# A nanobody against an alphaproteobacterial phosphohydrolase

Target, a phosphohydrolase from Alphaproteobacteria: MDETQHKRPVPAAGVICFRGDDVLLIRRGAPPREGEWSLPGGRIEWGERAADAALRELREETGCEGEIVGLVDVVDGLLGERHYLLVDYAVRWTSGVPTAGDDAREARFAAPAELAGLGLWSETLRVIEAARALMR

Starting nanobody: EVQLVESGGGLVQAGGSLGLSCSASGLTFSRYNMGWYRQAPGKQREFVARINIDSNTNYADTVKGRFTISRDNAKNTVYLQMNSLKPEDTAVYYCSSYDLDDDAYWGQGTLVTVSS

Folding the sequences together gives this model.
């Protein structure tokens, strides 16, 4: 019996890191996502707690440190042939100057007024606003 | 088998317009983000435009205001309308489909030549 068709969701952690009203974003530097804006984040590694993955990805991709404020949502990303399970955390920035990591072209804080023009996924915009509410 | 097939390339004079299309098969098109890249001789492949599953778009600074990406999920097709063409837009244009893990399908490319 060939079991290769038994698909599983891909768990990933996302970081919605605020400095004041501004949210930390990265811009991808390589194809196929070159120039795409997104939240910092990535796959949760085997044996890694989701919150630890969120803070690890924040550091790796942006050079920033933060304090987890809370879990915002678990978002189903049905993209391509994959089911991403995105565990999103609200994070308060504590230190670090945004510096692009290995695969990113840019890391910076974006003002609320900028967000609509960056081509972000509708669910990303929704969770940013949900996270903002947690910060209050 | 996933196939992305670009069409619409050709020779056009500077200031002119050209419409590219990319037909996709073997995938659930509405679940894919789609993009256009280009590669001029001796240069690296560079980003041109993308359109996500919500139809939100993003453009390279060099093409903003001149190029428009769109998609038709019923026809499994992504389009690139190129206006006000310049000689520096000369390149092979590639269609891509992708997800969050940087895995991508690529088309074979279609040549666009813009004469001065």
């Amino acid at each position: 019996m060939d079991e290769t068709q038994h698909k599983r969701p891909v768990p990933a952690a996302g970081v919605i890191c605020f400095r004041g009203d501004d949210v930390l974003l990265i811009r991808r530097g390589a194809p196929p996502r070159e120039g795409e804006w997104s939240l910092p984040g990535g796959r949760i590694e085997w044996g890694e707690r989701a919150a630890d993955a969120a803070l690890r990805e924040l550091r790796e991709e942006t050079g920033c440190e933060g304090e987890i404020v809370g879990l915002v949502d678990v978002v189903d990303g049905l993209l391509g042939e994959r089911h991403y399970l995105l565990v999103d955390y609200a994070v308060r920035w504590t230190s670090g100057v945004p510096t692009a990591g290995d695969d990113a072209r840019e890391a910076r804080f974006a003002a609320p007024a900028e967000l609509a023009g960056l081509g972000l996924w509708s669910e990303t915009l929704r969770v940013i606003e949900a996270a903002r509410a947690l910060m209050r | 088998e996933v196939q992305l097939v670009e069409s619409g390339g050709g020779l056009v004079q500077a200031g002119g317009s050209l419409g590219l299309s990319c037909s996709a098969s073997g995938l659930t098109f509405s679940r894919y983000n789609m993009g256009w890249y280009r590669q001029a001789p001796g240069k690296q492949r560079e980003f041109v435009a993308r359109i996500n599953i919500d139809s939100n778009t993003n453009y390279a600074d060099t093409v903003k205001g001149r190029f428009t990406i769109s998609r038709d999920n019923a026809k499994n097709t992504v389009y690139l309308q190129m206006n006000s063409l310049k000689p520096e837009d000369t390149a092979v244009y590639y269609c891509s489909s992708y997800d969050l893990d940087d895995d991508a399908y690529w088309g074979q490319g279609t040549l666009v030549t813009v004469s001065s």

The site spans the target's Pro31 to Glu36, Leu78 to Tyr84 and Gly119 to Ser122, together with nearby residues such as Arg43 and Leu86. Numbering runs sequentially along each chain and follows no antibody scheme.

All structures and changes in binding here are computed, and none has been checked by measurement. Each mutant is built on and compared with the template, the best design so far, which is initially the starting nanobody.

## CDR2 and the acidic stretch of CDR3

If I introduce Ile53 to Phe and Asp102 to Arg, does binding go down?

Prediction: Yes, it drops sharply. In the template, Ile53 of CDR2 rests on the target's Leu79 and Asp102 of CDR3 on its Pro32. The mutant finds no reliable pose. Either the added bulk or the reversed charge near the target's arginines could be responsible.

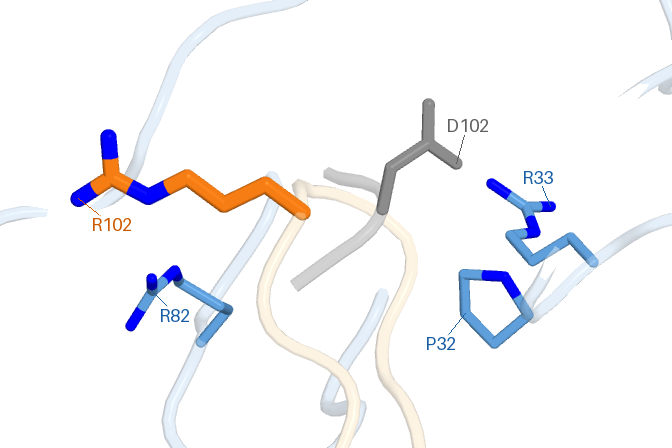
Asp102 to Arg near the target's Pro32, Arg33 and Arg82, with the old side chain gray, the new one orange and target residues blue. Here and below, any dashes link polar atoms that lie close in one sampled model; only those that persist from model to model count as bonds in the text.

What happens to affinity when Asp54 to Gln is introduced?

Prediction: It falls steeply. Asp54 sits against the target's Ser122, hydrogen bonding to both its backbone and side chain. With glutamine, no dependable complex emerges, suggesting that this spot suits a short, charged acceptor better than a longer, neutral amide.

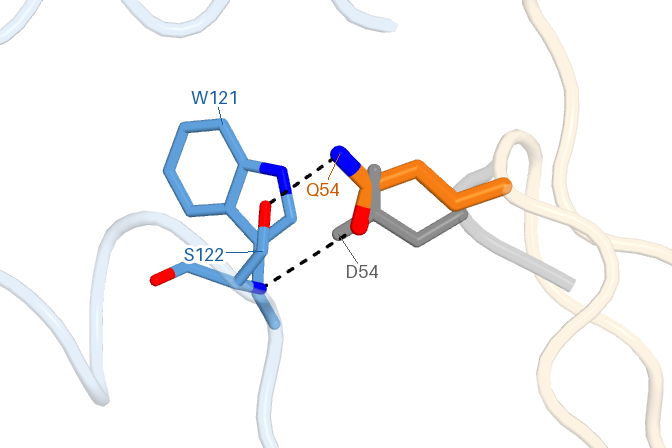
Asp54 to Gln beside the target's Trp121 and Ser122.

Put plainly, does Asp101 to Glu help or harm binding?

Prediction: Neither, really. Asp101 forms salt bridges with the target's Arg43 and Arg82 and hydrogen bonds to its Tyr84. Glutamate keeps the Arg43 bridge and a side-chain bond to Tyr84, but only leans on Arg82, while the binder's Asp99 loses its bond to Tyr84. Retaining the charge seems sufficient. The template stays.

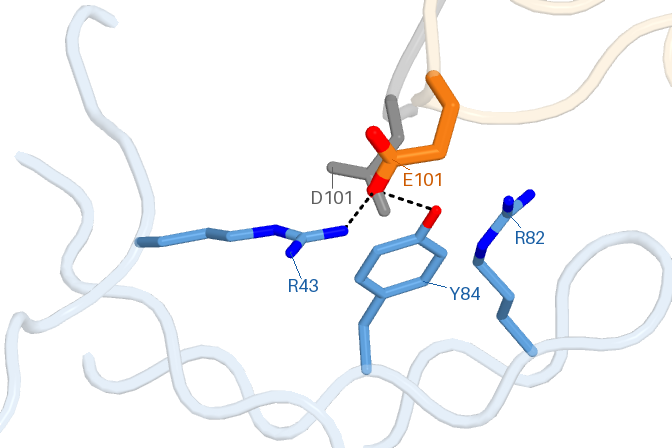
Asp101 to Glu among the target's Arg43, Arg82 and Tyr84.

Does the mutant with Arg50 to Thr and Asp103 to Ser outperform the template?

Prediction: No, it is on par. Arg50 bonds to the target's backbone at Pro32 and Glu34 and pairs with its Glu36, while Asp103 pairs with its Arg82. Both smaller replacements only graze the target. New contacts from the binder's Phe47 and Asn58 to the target's Gly35 may compensate. Neither substitution is kept.

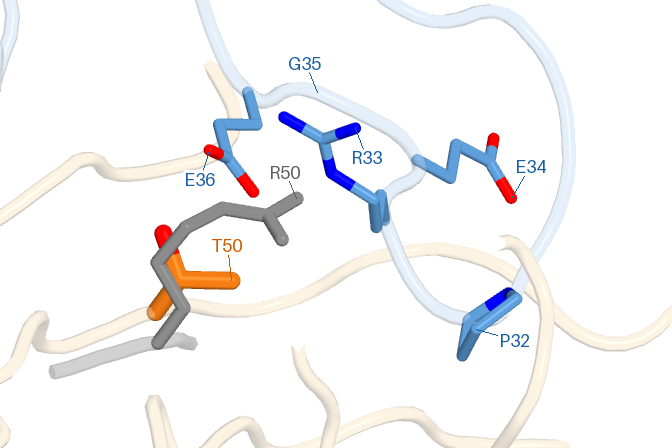
Arg50 to Thr along the target's loop from Pro32 to Glu36.

Is the interaction likely to be reinforced by Asn56 to Arg?

Prediction: No, it is likely left as is. Like asparagine, arginine lies against the target's Gly119 and bonds to the backbone of its Leu120. The longer side chain also reaches the target's Leu125, without evident benefit, so Asn56 stays.

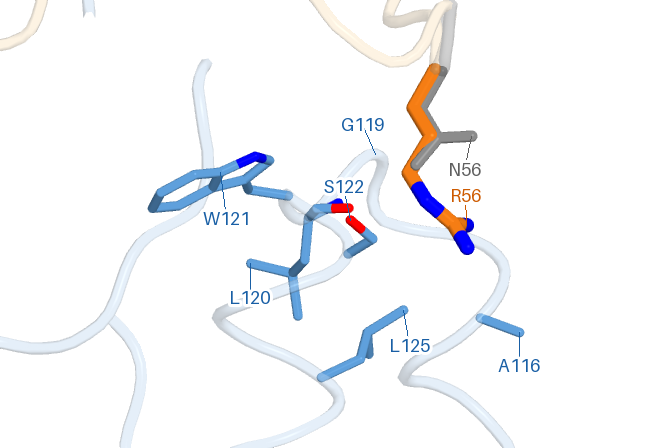
Asn56 to Arg near the target's Gly119, Leu120 and Leu125.

If I introduce Asp99 to Ala, does binding go down?

Prediction: No, it goes up. Asp99 touches the target's Leu79 and Tyr84, hydrogen bonds to that tyrosine and forms a salt bridge with its Arg82. Alanine keeps only the Leu79 contact. Elsewhere, the binder's Thr28 and Tyr32 gain contacts with the target's Glu81, and Ile53 shifts from the target's Leu79 to its Trp121. Salt bridges from the binder's Arg50 to Glu36 and Asp101 to Arg43 disappear.

Removing a charge from beside a leucine, in a loop crowded with acids, may outweigh these losses. This mutant becomes the template.

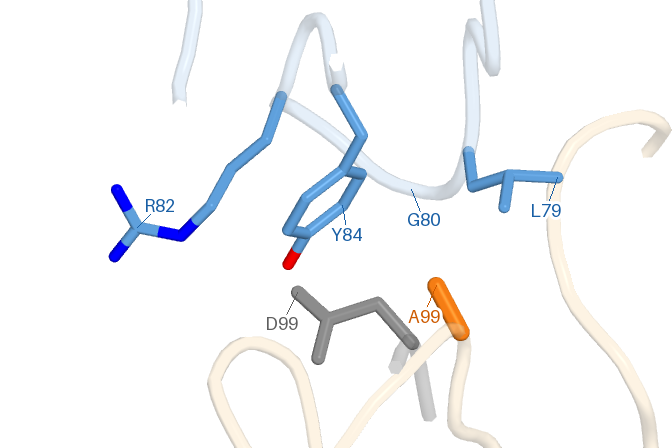
Asp99 to Ala near the target's Leu79, Arg82 and Tyr84.

## CDR3 against the target's Pro32 loop

What happens to affinity with Tyr98 to Gln?

Prediction: It falls a long way. In the new template, Tyr98 lies against the target's Pro32, Arg33 and Glu36 and hydrogen bonds to the glutamate. The mutant has no convincing pose. Glutamine can form hydrogen bonds, but it lacks the broad, flat face that probably matters here.

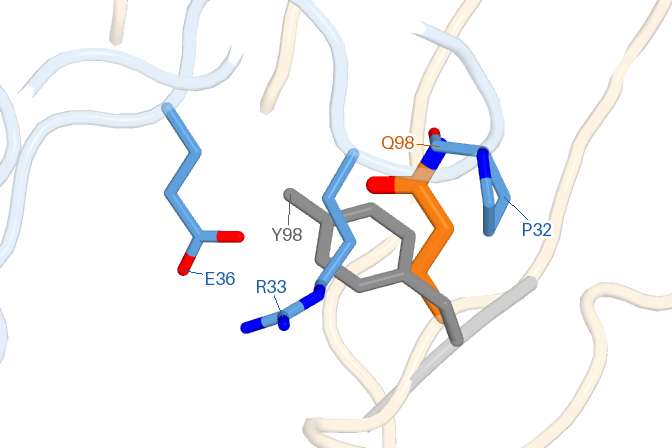
Tyr98 to Gln beside the target's Pro32, Arg33 and Glu36.

Does Tyr98 to Leu help or harm binding?

Prediction: It harms it greatly. Leucine offers a nonpolar surface, but neither tyrosine's ring nor a donor for the target's Glu36, and no trustworthy pose results. Hydrophobicity alone appears insufficient, and Tyr98 stays.

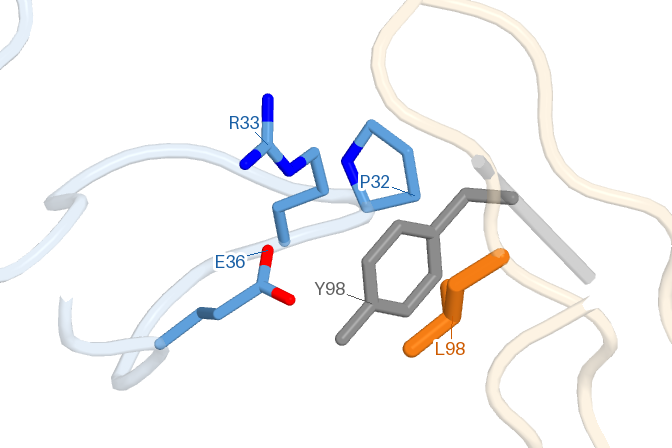
Tyr98 to Leu beside the target's Pro32, Arg33 and Glu36.

## CDR1 and CDR2 around the target's Gly80 and Trp121

Is it correct that Tyr32 to Arg with Ile53 to Ser outperforms the template?

Prediction: No, it underperforms by far. The binder's Tyr32 covers the target's Gly80 and Glu81 and bonds to the latter, while Ile53 rests on its Trp121. The mutant settles into no clear pose. Both substitutions sacrifice packing surface, and their effects cannot be separated.

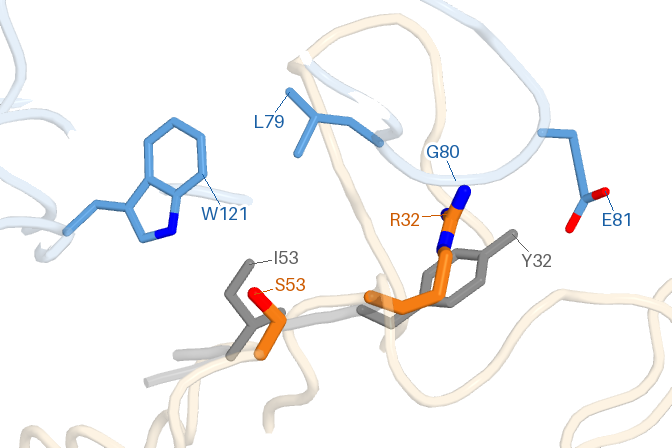
Tyr32 to Arg and Ile53 to Ser near the target's Leu79, Gly80, Glu81 and Trp121.

Is the interaction likely to be reinforced by Arg31 to Phe?

Prediction: No, it is likely undermined. The binder's Arg31 lies on the target's Leu78 and Gly80, with a backbone-to-backbone bond to the glycine. Phenylalanine keeps that bond and contacts the target's Leu78 and Leu79. However, the binder's Thr28 loses its bond to Glu81, and Asp102 loses one to Tyr84. The rigid ring may disturb the surrounding fit. Arg31 stays.

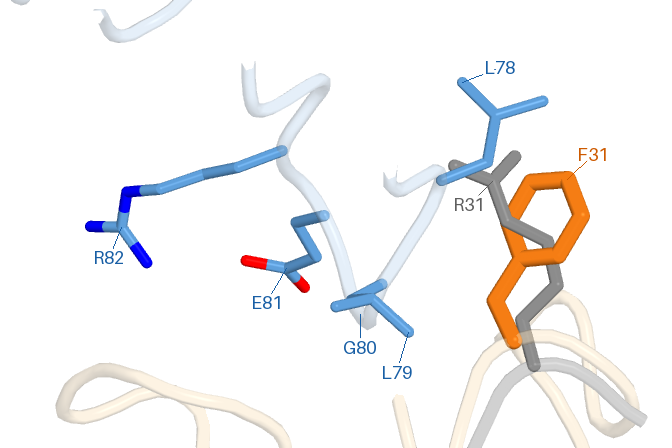
Arg31 to Phe along the target's Leu78 to Arg82.

If I combine Arg31 to Ser with Asp54 to Gln, does binding go down?

Prediction: Yes, drastically. The substitutions replace side chains that meet the target's Leu78 and Gly80 at one spot and its Ser122 at another, and no credible pose remains. Gln54 alone has a similar effect on the starting nanobody, so this says little about Ser31.

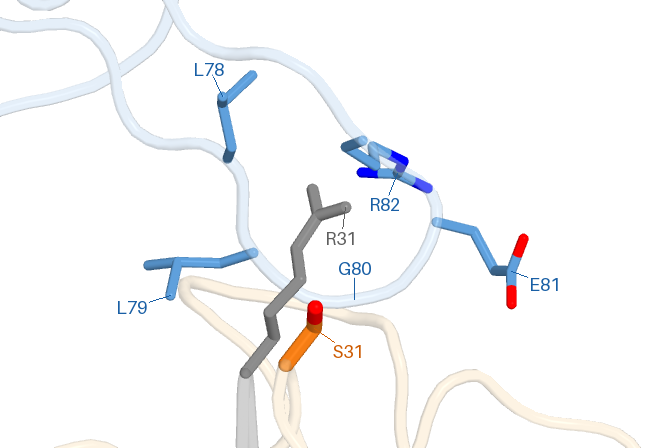
Arg31 to Ser along the target's Leu78 to Arg82.

What happens to affinity with Ile53 to Thr?

Prediction: It falls. Isoleucine sits against the target's Trp121, whereas the smaller, more polar threonine merely brushes Trp121 and Leu79. The binder's Asp101 gains contacts with Arg43 and Tyr84, but Asp102 loses Arg82 and Thr28 loses Glu81. Poorer nonpolar packing is a plausible cause, and Ile53 stays.

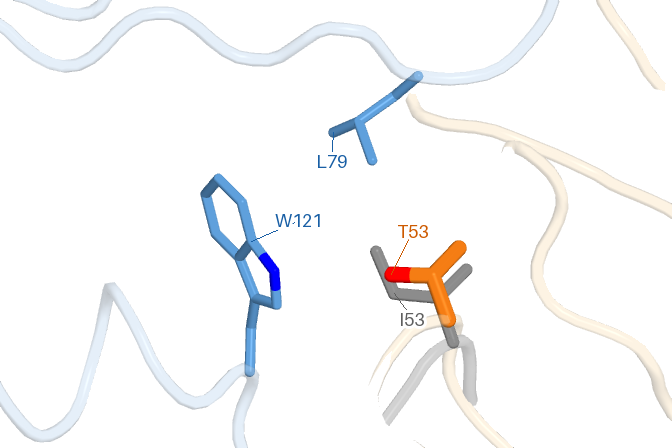
Ile53 to Thr near the target's Leu79 and Trp121.

Plainly, does Thr28 to Ile help or harm?

Prediction: Neither, to speak of. Thr28 bonds through its backbone to the target's Glu81, while isoleucine makes no lasting contact. The binder's Tyr32 also lets go of Glu81, and Asp102 loses a bond to Tyr84. A new bond from the binder's Tyr105 to Glu81 may offset this. The template is unchanged.

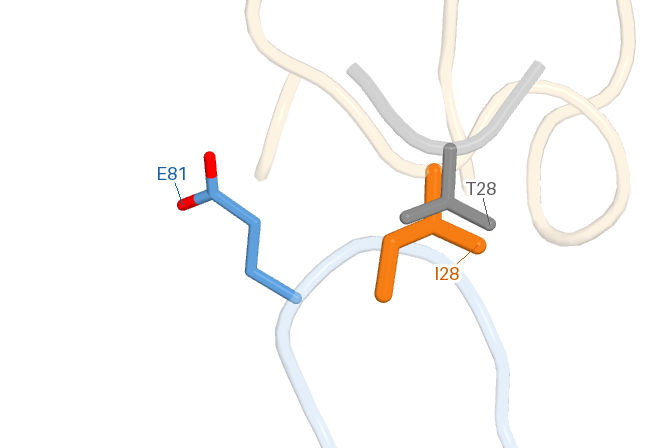
Thr28 to Ile near the target's Glu81.

## CDR3 between the target's Arg33 and Tyr84

Does the Tyr98 to Trp mutant outperform the template?

Prediction: Yes, it does. Tryptophan preserves the packing on the target's Pro32 and Arg33 and the hydrogen bond to its Glu36. The binder's Asn33 now bonds to Glu36 too, Ala99 gains a backbone bond to Arg33, and Asp101 regains Arg43, although Asn56 loses its bond to Leu120.

Taken with the glutamine and leucine results, this suggests a preference for an aromatic ring carrying a hydrogen-bond donor. Trp98 joins Ala99 in the template.

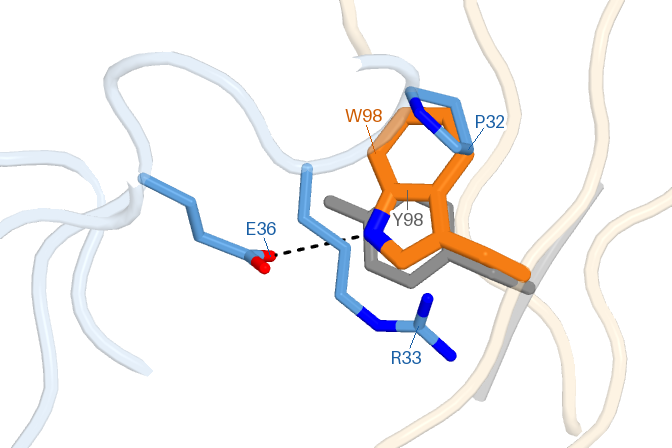
Tyr98 to Trp beside the target's Pro32, Arg33 and Glu36.

Is the interaction likely to be reinforced by Ser96 to Ala with Leu100 to Tyr?

Prediction: Yes, it is likely reinforced. Position 96 only skims the target's Pro32 with either side chain. Tyr100 keeps leucine's backbone bond to the target's Arg33 and its packing on Leu79 and Tyr84, and extends to Leu86. The binder's Asp102 now bonds to Tyr84 through its backbone instead of its side chain.

Fuller coverage of this hydrophobic patch is a plausible explanation, but neither substitution is tested alone. Both enter the template.

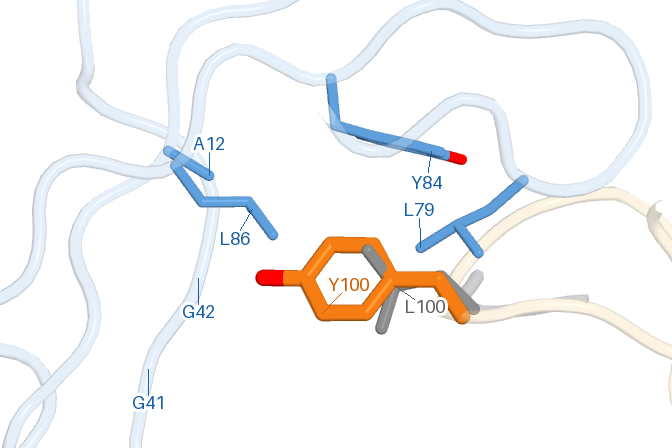
Leu100 to Tyr among the target's Leu79, Tyr84 and Leu86.

If I introduce Asp102 to Leu, does binding go down?

Prediction: Yes, it drops heavily. By now Asp102 forms a salt bridge with the target's Arg82, bonds to the backbone of its Glu81, and uses its own backbone to hold Arg33 and Tyr84. Leucine cannot supply the side-chain bonds, and the mutant has no well-defined pose. The acid probably anchors this polar network, and it stays.

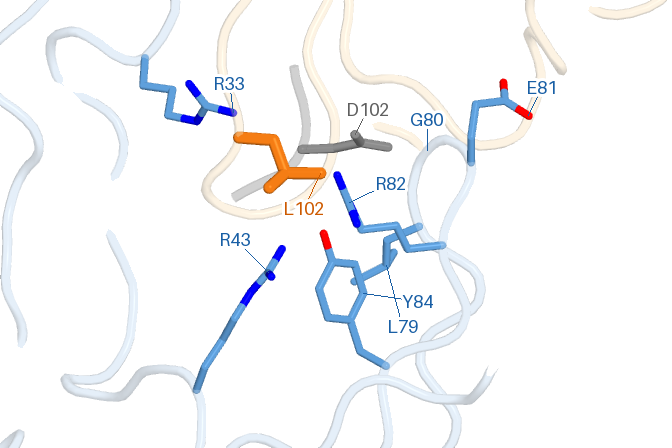
Asp102 to Leu, laid onto the template's pose, near the target's Arg33, Glu81, Arg82 and Tyr84.

## The whole interface

The best design overall carries Ser96 to Ala, Tyr98 to Trp, Asp99 to Ala and Leu100 to Tyr. It is predicted to bind far better than the starting nanobody, with moderate confidence in the modelled interface.

Final nanobody: EVQLVESGGGLVQAGGSLGLSCSASGLTFSRYNMGWYRQAPGKQREFVARINIDSNTNYADTVKGRFTISRDNAKNTVYLQMNSLKPEDTAVYYCASWAYDDDAYWGQGTLVTVSS

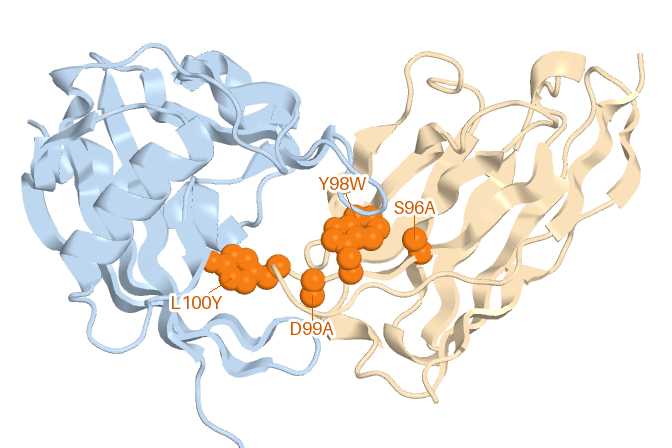
The final complex, with the target pale blue, the binder pale orange and side chains that differ from the start as orange spheres.

In CDR3, the predictions favor an aromatic donor at 98, against the target's Pro32, Arg33 and Glu36, followed by a small, uncharged residue at 99. Tyrosine at 100, tested only alongside Ala96, suits the target's Leu79, Tyr84 and Leu86. Acids at 101 and 102 meet its Arg43 and Arg82, with either aspartate or glutamate tolerated at 101.

In the other loops, they favor keeping Arg31 and Tyr32 against the target's Gly80 loop, nonpolar Ile53 on its Trp121, and Asp54 at its Ser122. Binder positions 28 and 56, and 50 and 103 as a pair, appear more forgiving.

The predictions argue against losing the ring at 98, removing the acid at 102, placing phenylalanine at 31 or glutamine at 54, and making 53 smaller and polar. They also caution against prizing every salt bridge, since giving one up at 99 improves modelled binding.